# Fitting a nanobody to a mixed helical surface

How does a binder cover greasy side chains without stranding the charged and polar groups beside them? That is the problem posed by this mostly helical site on aryl-sulfate sulfotransferase from Edwardsiella tarda, where leucines and a phenylalanine lie among acids, bases and amides.

Target sequence, possibly one domain of the protein: MCTVFSGQNPFNYTSSARSVRICGHVTSIRLENKFWQILESLAISQNKTLGQFISKLYMEALDNNIDMKNFSSLLRCSCLIHLENRVDQVNAA

Starting nanobody (VHH): QLQLVESGGGLVQAGGSMRLSCAASRNSELYSVGWHRQAPGKQRELVAKIQFTLTNYADSVKGRFTISRDNTKNTVYLQMNSLKVEDTAVYYCAAESLLTGATYWGQGTQVTVSS

Here is the predicted structure of the unmutated complex.
Amino acid sequence: MCTVFSGQNPFNYTSSARSVRICGHVTSIRLENKFWQILESLAISQNKTLGQFISKLYMEALDNNIDMKNFSSLLRCSCLIHLENRVDQVNAA
Amino acid sequence: QLQLVESGGGLVQAGGSMRLSCAASRNSELYSVGWHRQAPGKQRELVAKIQFTLTNYADSVKGRFTISRDNTKNTVYLQMNSLKVEDTAVYYCAAESLLTGATYWGQGTQVTVSS
Repeated sequence: MCTVFSGQNPFNYTSSARSVRICGHVTSIRLENKFWQILESLAISQNKTLGQFISKLYMEALDNNIDMKNFSSLLRCSCLIHLENRVDQVNAA
Repeated sequence: QLQLVESGGGLVQAGGSMRLSCAASRNSELYSVGWHRQAPGKQRELVAKIQFTLTNYADSVKGRFTISRDNTKNTVYLQMNSLKVEDTAVYYCAAESLLTGATYWGQGTQVTVSS
């Protein structure tokens, strides 16, 4: 059950800051590039720009009274929750 | 909080069709939704699931049921064709929060298939 770091592309864990418009304000968010890759893929699957997708998550978090103190961490965890819930990916159409 | 409202259930003859709907509150997106059913005296079972673009079906409904999502209406549908008496159950939609991992359930809608 290998070996999360064996052979991993260093780009994956290198972080990048991106500007995202949320609620009319441009905000800089820094995430490791692997998380950006996942978020971009999710946004595309929903016919949204990355900014639109992240804004929807932000608004949903507000509606559910989720602590927004560390939004970057919330985004990372959301990517992980998504991946955990894809246990049937290999077997699904 | 994520709130789900189910609709579309009722009485239908075997061989007929029915469409169930599951709608969320305006600020909640339905990215990961499953339809479950529970017949009297039986355990609740997953019938169909959509995760973003990925769909999965129970073998008992494959080819007859189709799950889909309309992002403009923030609504997930279960189209049920070629209904059988054994499809009779209370049908629940369940959404998984991308933010918390929690599962939120609708109240359920009765589907009754008569012979």

All structures and outcomes here are computed, and none has been tested experimentally. Each design is compared with the baseline, the best design so far. Numbering is sequential along each chain and follows no antibody scheme.

## The CDR3 and CDR2 loops

What does valine in place of Thr100 do in the binder's CDR3?

Prediction: The mutation is disfavored by the calculation. Thr100 only grazes target Ile66 and Ile81, yet with valine the binder has no reliable placement. The two side chains are similar in shape, so the hydroxyl may matter, though the contacts do not show how.

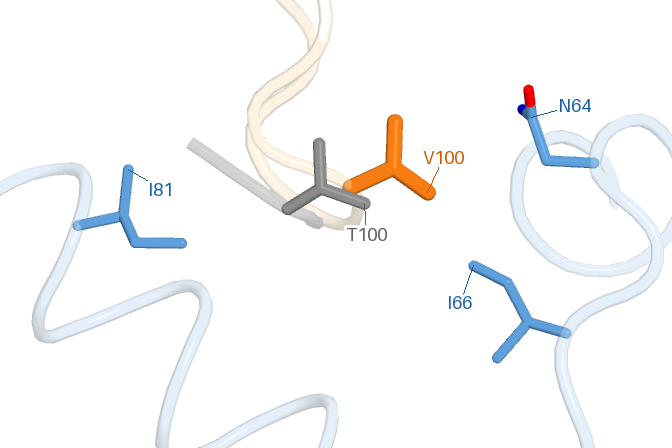
Valine (orange) in place of binder Thr100 (gray), with target Asn64, Ile66 and Ile81 (blue). Only one of the repeated predictions is pictured each time, with dashes for its possible hydrogen bonds; a bond that most other predictions lack is treated as absent in the text.

How does histidine in place of Asn56 fare in CDR2?

Prediction: Predicted binding is weaker. Asn56 makes only glancing contact with target Asp88, and the histidine design cannot be docked with confidence. The larger ring may fit poorly at this edge.

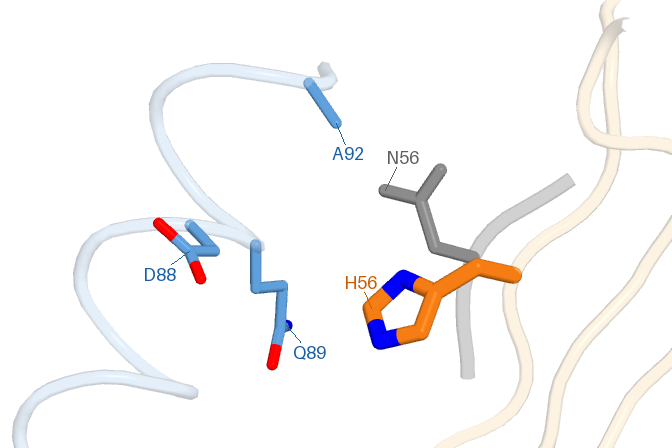
Histidine in place of binder Asn56, with target Asp88, Gln89 and Ala92.

What about valine in place of Lys49, also in CDR2?

Prediction: This is a predicted loss. Lys49 just reaches target Asn85, and a short, uncharged replacement leaves the binding mode uncertain. So faint a contact does not explain the result.

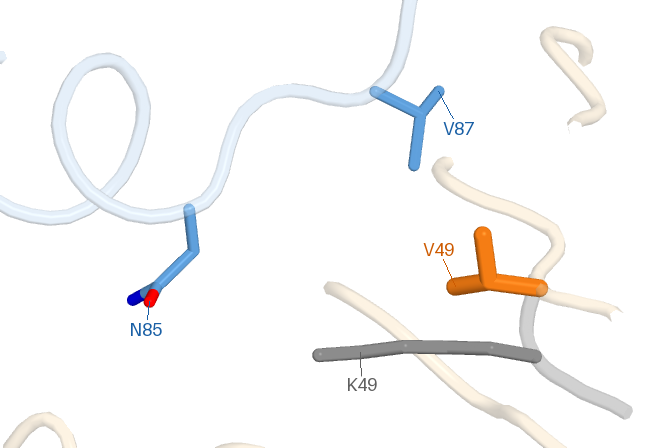
Valine in place of binder Lys49, with target Asn85 and Val87.

What happens with asparagine in place of Leu98 in CDR3?

Prediction: The mutation is predicted to be damaging. Leu98 nestles against target Leu57, Ser78 and His82, and its backbone hydrogen-bonds to Ser78. No dependable complex emerges with asparagine, probably because an amide is costly to bury where a hydrocarbon fits.

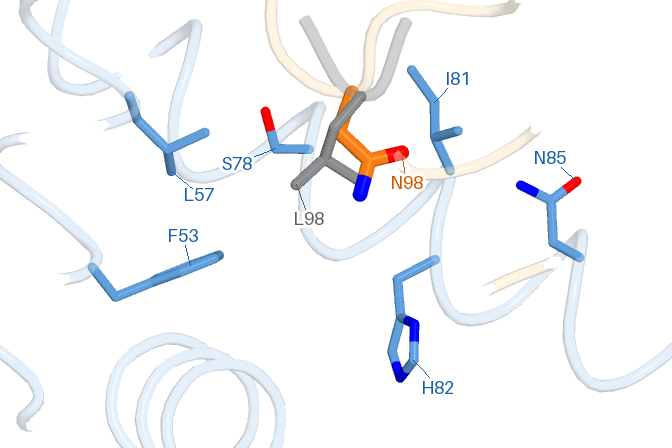
Asparagine in place of binder Leu98, with target Leu57, Ser78 and His82.

## Around target Asn85 and Gln89

How does CDR3 respond to valine in place of Glu96?

Prediction: Predicted binding is stronger, and Val96 joins the baseline. Glu96 hydrogen-bonds to target Asn85, whereas valine rests against it. A salt bridge from binder Glu29 to target Lys56 also disappears. Not having to strip water from a carboxylate may outweigh both lost polar contacts.

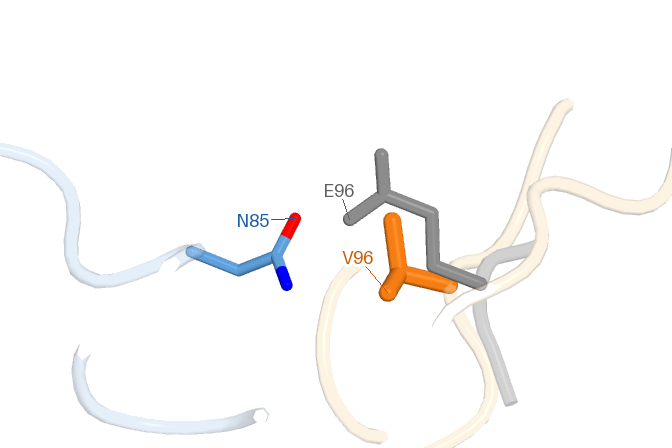
Valine in place of binder Glu96, with target Asn85.

What follows from leucine in place of Gln51 in CDR2?

Prediction: The calculation favors it, so Leu51 is kept. Glutamine hydrogen-bonds to the backbone of target Asn85 and Val87 and touches Arg86 and Val87. Leucine gives up those bonds and lies against target Arg86 and Gln89, whose methylene groups plausibly suit a nonpolar neighbor. Elsewhere, binder Tyr31 gains contact with target Asn85, while binder Arg69 loses its hydrogen bond to target Gln46.

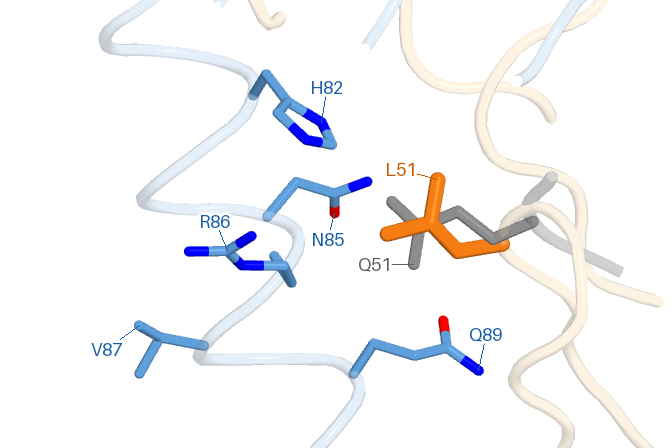
Leucine in place of binder Gln51, with target Asn85, Arg86, Val87 and Gln89.

What is the effect of asparagine in place of Lys49?

Prediction: A large predicted loss follows. In this baseline, Lys49 lies along target Gln89 and makes a backbone hydrogen bond to it. Asparagine, like valine, leaves the complex unresolved, suggesting that lysine's length or charge matters.

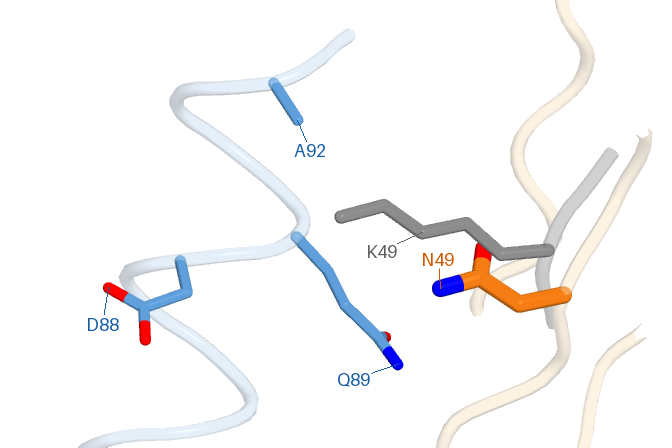
Asparagine in place of binder Lys49, with target Asp88, Gln89 and Ala92.

How does glycine in place of Asn56 compare?

Prediction: Predicted binding is much weaker. Asn56 now hydrogen-bonds to target Gln89 and touches Ala92. Glycine has no side chain for either job and may loosen the loop, and the binder's position becomes uncertain.

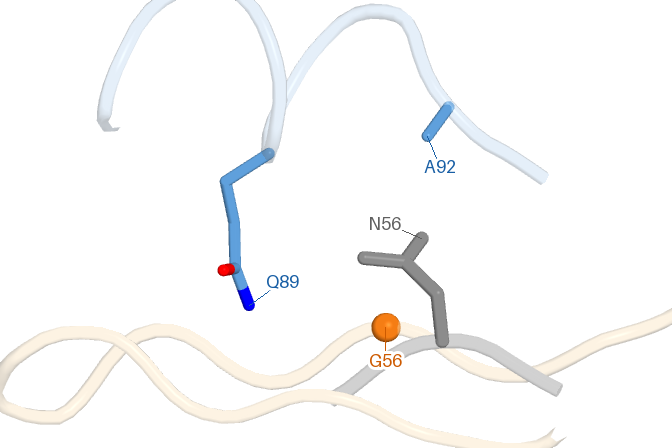
Glycine in place of binder Asn56, with target Gln89 and Ala92.

And proline in place of Asn56?

Prediction: It is strongly disfavored by the calculation, which finds no convincing arrangement. Proline's ring cannot reproduce the amide's hydrogen bond to target Gln89, and it may also distort the backbone.

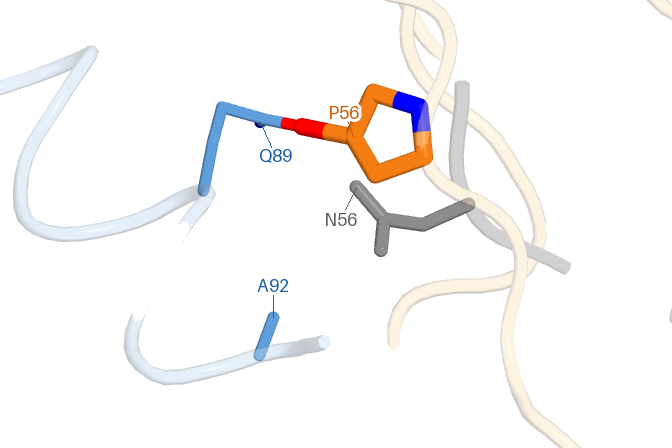
Proline in place of binder Asn56, with target Gln89 and Ala92.

## Around target Glu60

What does isoleucine in place of Ser28 do in CDR1?

Prediction: The mutation is predicted to be very damaging. Ser28 only brushes target Glu60, but the isoleucine design has no trustworthy pose. A bulky, greasy group may be hard to accommodate in this loop beside an acid.

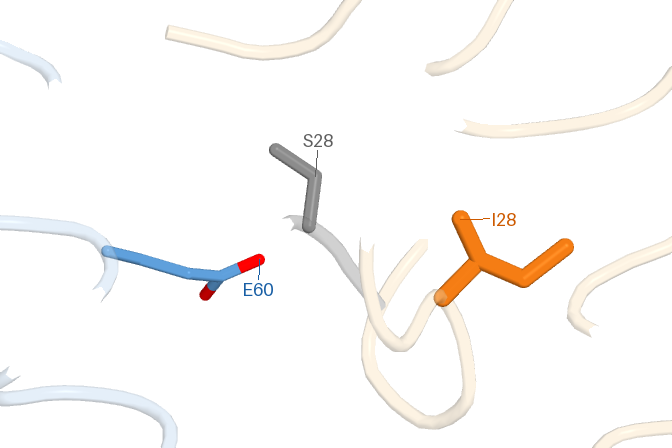
Isoleucine in place of binder Ser28, overlaid on the baseline pose, with target Glu60.

What comes of isoleucine in place of Leu99 in CDR3?

Prediction: This is a predicted gain, and Ile99 is carried forward. Both isomers contact target Leu57, Glu60, Ala61 and Leu74, while only leucine reaches Ile66 in this comparison. Some contacts elsewhere are lost, but binder Ser28 gains a hydrogen bond to target Glu60, and binder Asn27 adds contacts with target Met59 and Asp63. Moving the branch point may help CDR1 settle.

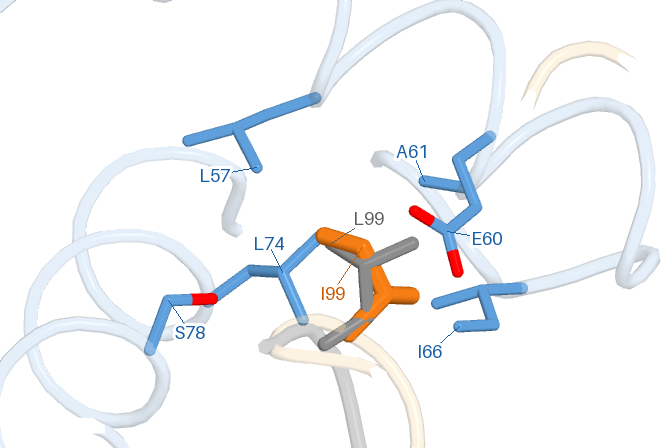
Isoleucine in place of binder Leu99, with target Leu57, Glu60, Ala61, Ile66 and Leu74.

## The CDR2 and CDR1 contacts

On this baseline, what about glutamine back in place of Leu51?

Prediction: Predicted binding weakens. Both residues touch target His82, Asn85 and Arg86, and glutamine adds hydrogen bonds to His82 and the Arg86 backbone. However, binder Lys49 and Leu54 lose their backbone hydrogen bonds to target Gln89. The new bonds may not repay that loss and the burial of an amide.

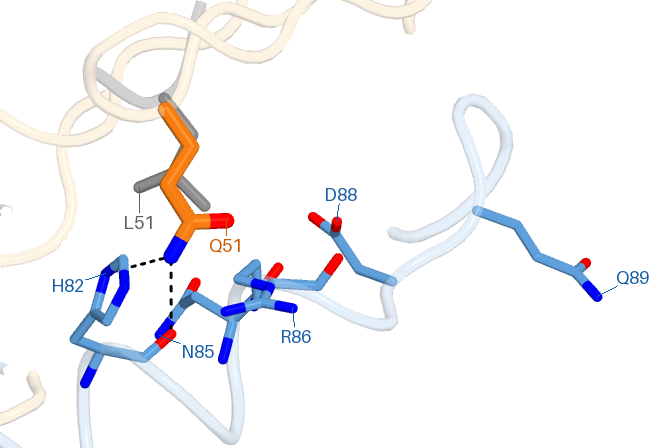
Glutamine in place of binder Leu51, with target His82, Asn85, Arg86 and Gln89.

What happens with isoleucine in place of Ser32 in CDR1, together with isoleucine in place of Leu51 and tyrosine in place of Leu54 in CDR2?

Prediction: The combination is predicted to be advantageous and becomes the baseline. Ile32 presses on target Asn85, which serine hardly reaches. Ile51 keeps target Asn85 and Arg86 but exchanges His82 for Gln89. Tyr54 leans on target Arg86, giving up leucine's packing and backbone hydrogen bond with Gln89. Better coverage of this polar stretch may help, but no single mutation can take the credit.

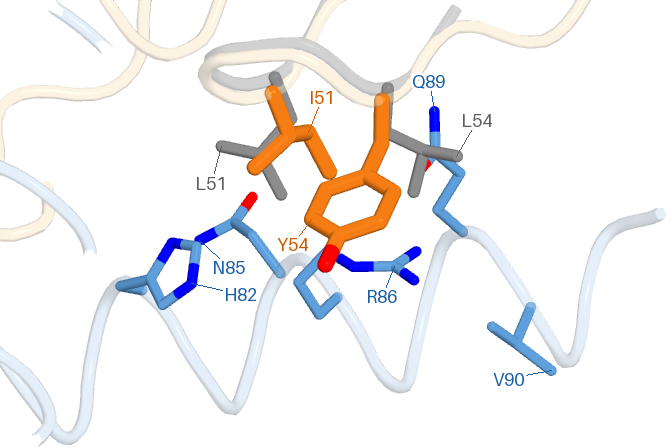
Isoleucine in place of binder Leu51 and tyrosine in place of Leu54, with target His82, Asn85, Arg86 and Gln89.

How does threonine in place of Ser28 fare?

Prediction: The predicted loss is large. Ser28 now touches and hydrogen-bonds to target Glu60, whereas threonine holds no lasting contact despite its hydroxyl. The binder shifts: its Arg26 pairs with target Glu60, its Asn27 loses contacts with target Met59 and Asp63, and its Glu29 loses a salt bridge to target Lys48. Threonine and isoleucine both branch at the beta carbon, which may be what this position cannot accept.

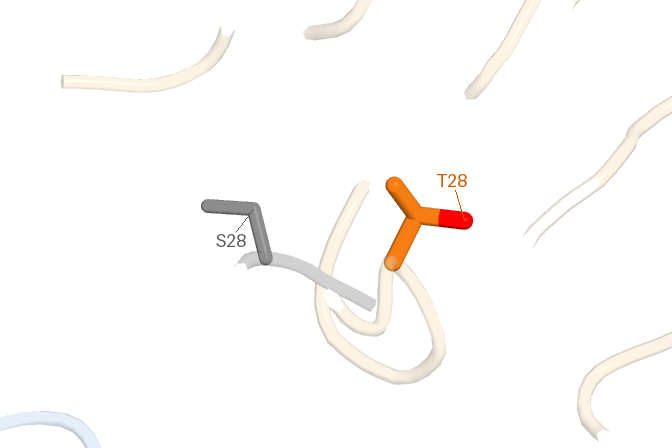
Threonine in place of binder Ser28, with the baseline binder overlaid on the new pose.

What about threonine in place of Ile32?

Prediction: The mutation is predicted to be tolerated, with little change, and the baseline keeps Ile32. Either side chain sits against target Asn85, so this contact does not appear to need a fully nonpolar residue.

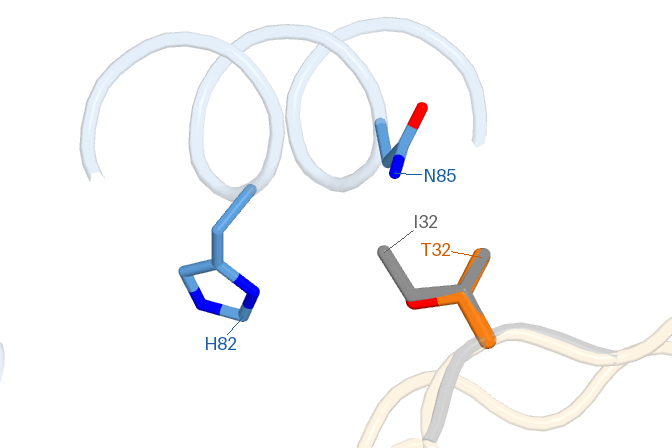
Threonine in place of binder Ile32, with target His82 and Asn85.

What does leucine back in place of Tyr54 do?

Prediction: Predicted binding is about the same, and Tyr54 stays. Leucine retains contact with target Arg86 and adds Gln89. Binder Lys49 also regains target Gln89, while binder Ile51 loses target Arg86. The aromatic ring therefore seems unnecessary for the triple mutation's predicted gain.

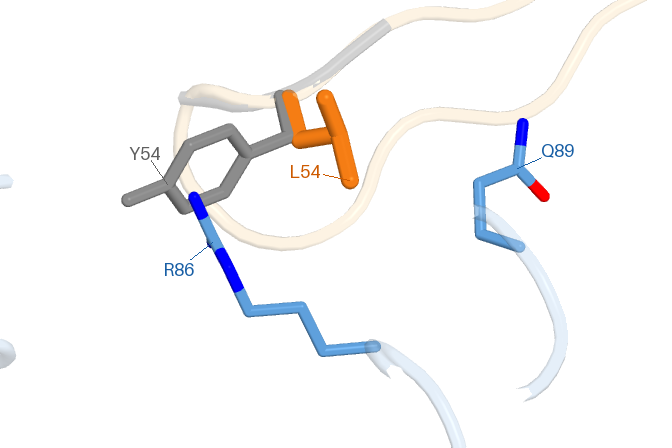
Leucine in place of binder Tyr54, with target Arg86 and Gln89.

## The whole interface

The best design carries Ile32, Ile51, Tyr54, Val96 and Ile99. The calculation strongly favors it over the start and models its interface with confidence.

Its sequence: QLQLVESGGGLVQAGGSMRLSCAASRNSELYIVGWHRQAPGKQRELVAKIIFTYTNYADSVKGRFTISRDNTKNTVYLQMNSLKVEDTAVYYCAAVSLITGATYWGQGTQVTVSS

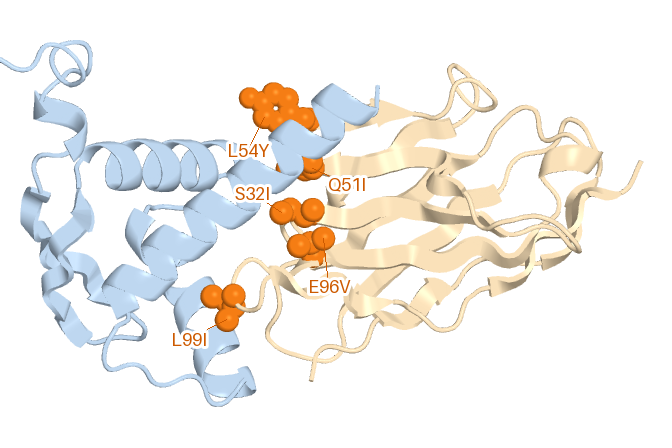
The final complex, with the target pale blue, the binder pale orange and side chains that differ from the start as orange spheres.

The predictions favor a nonpolar core, with binder Leu98 and Ile99 around target Leu57, and binder Tyr31 and Phe52 against target Phe53. Beside it, binder Asn27 and Ser28 hydrogen-bond to target Asp63 and Glu60, and binder Glu29 pairs with target Lys48 and Lys56. The roles of binder positions 27, 29, 31 and 52 rest on modelled contacts alone.

Along target Asn85 to Gln89, the predictions favor aliphatic packing over extra hydrogen bonds: valine at binder position 96 and leucine or isoleucine at 51, with some latitude at 32 and 54. They also favor keeping the binder's Lys49, Asn56 and Thr100, and avoiding beta-branching at 28, glutamate at 96 and an amide at 51 or 98.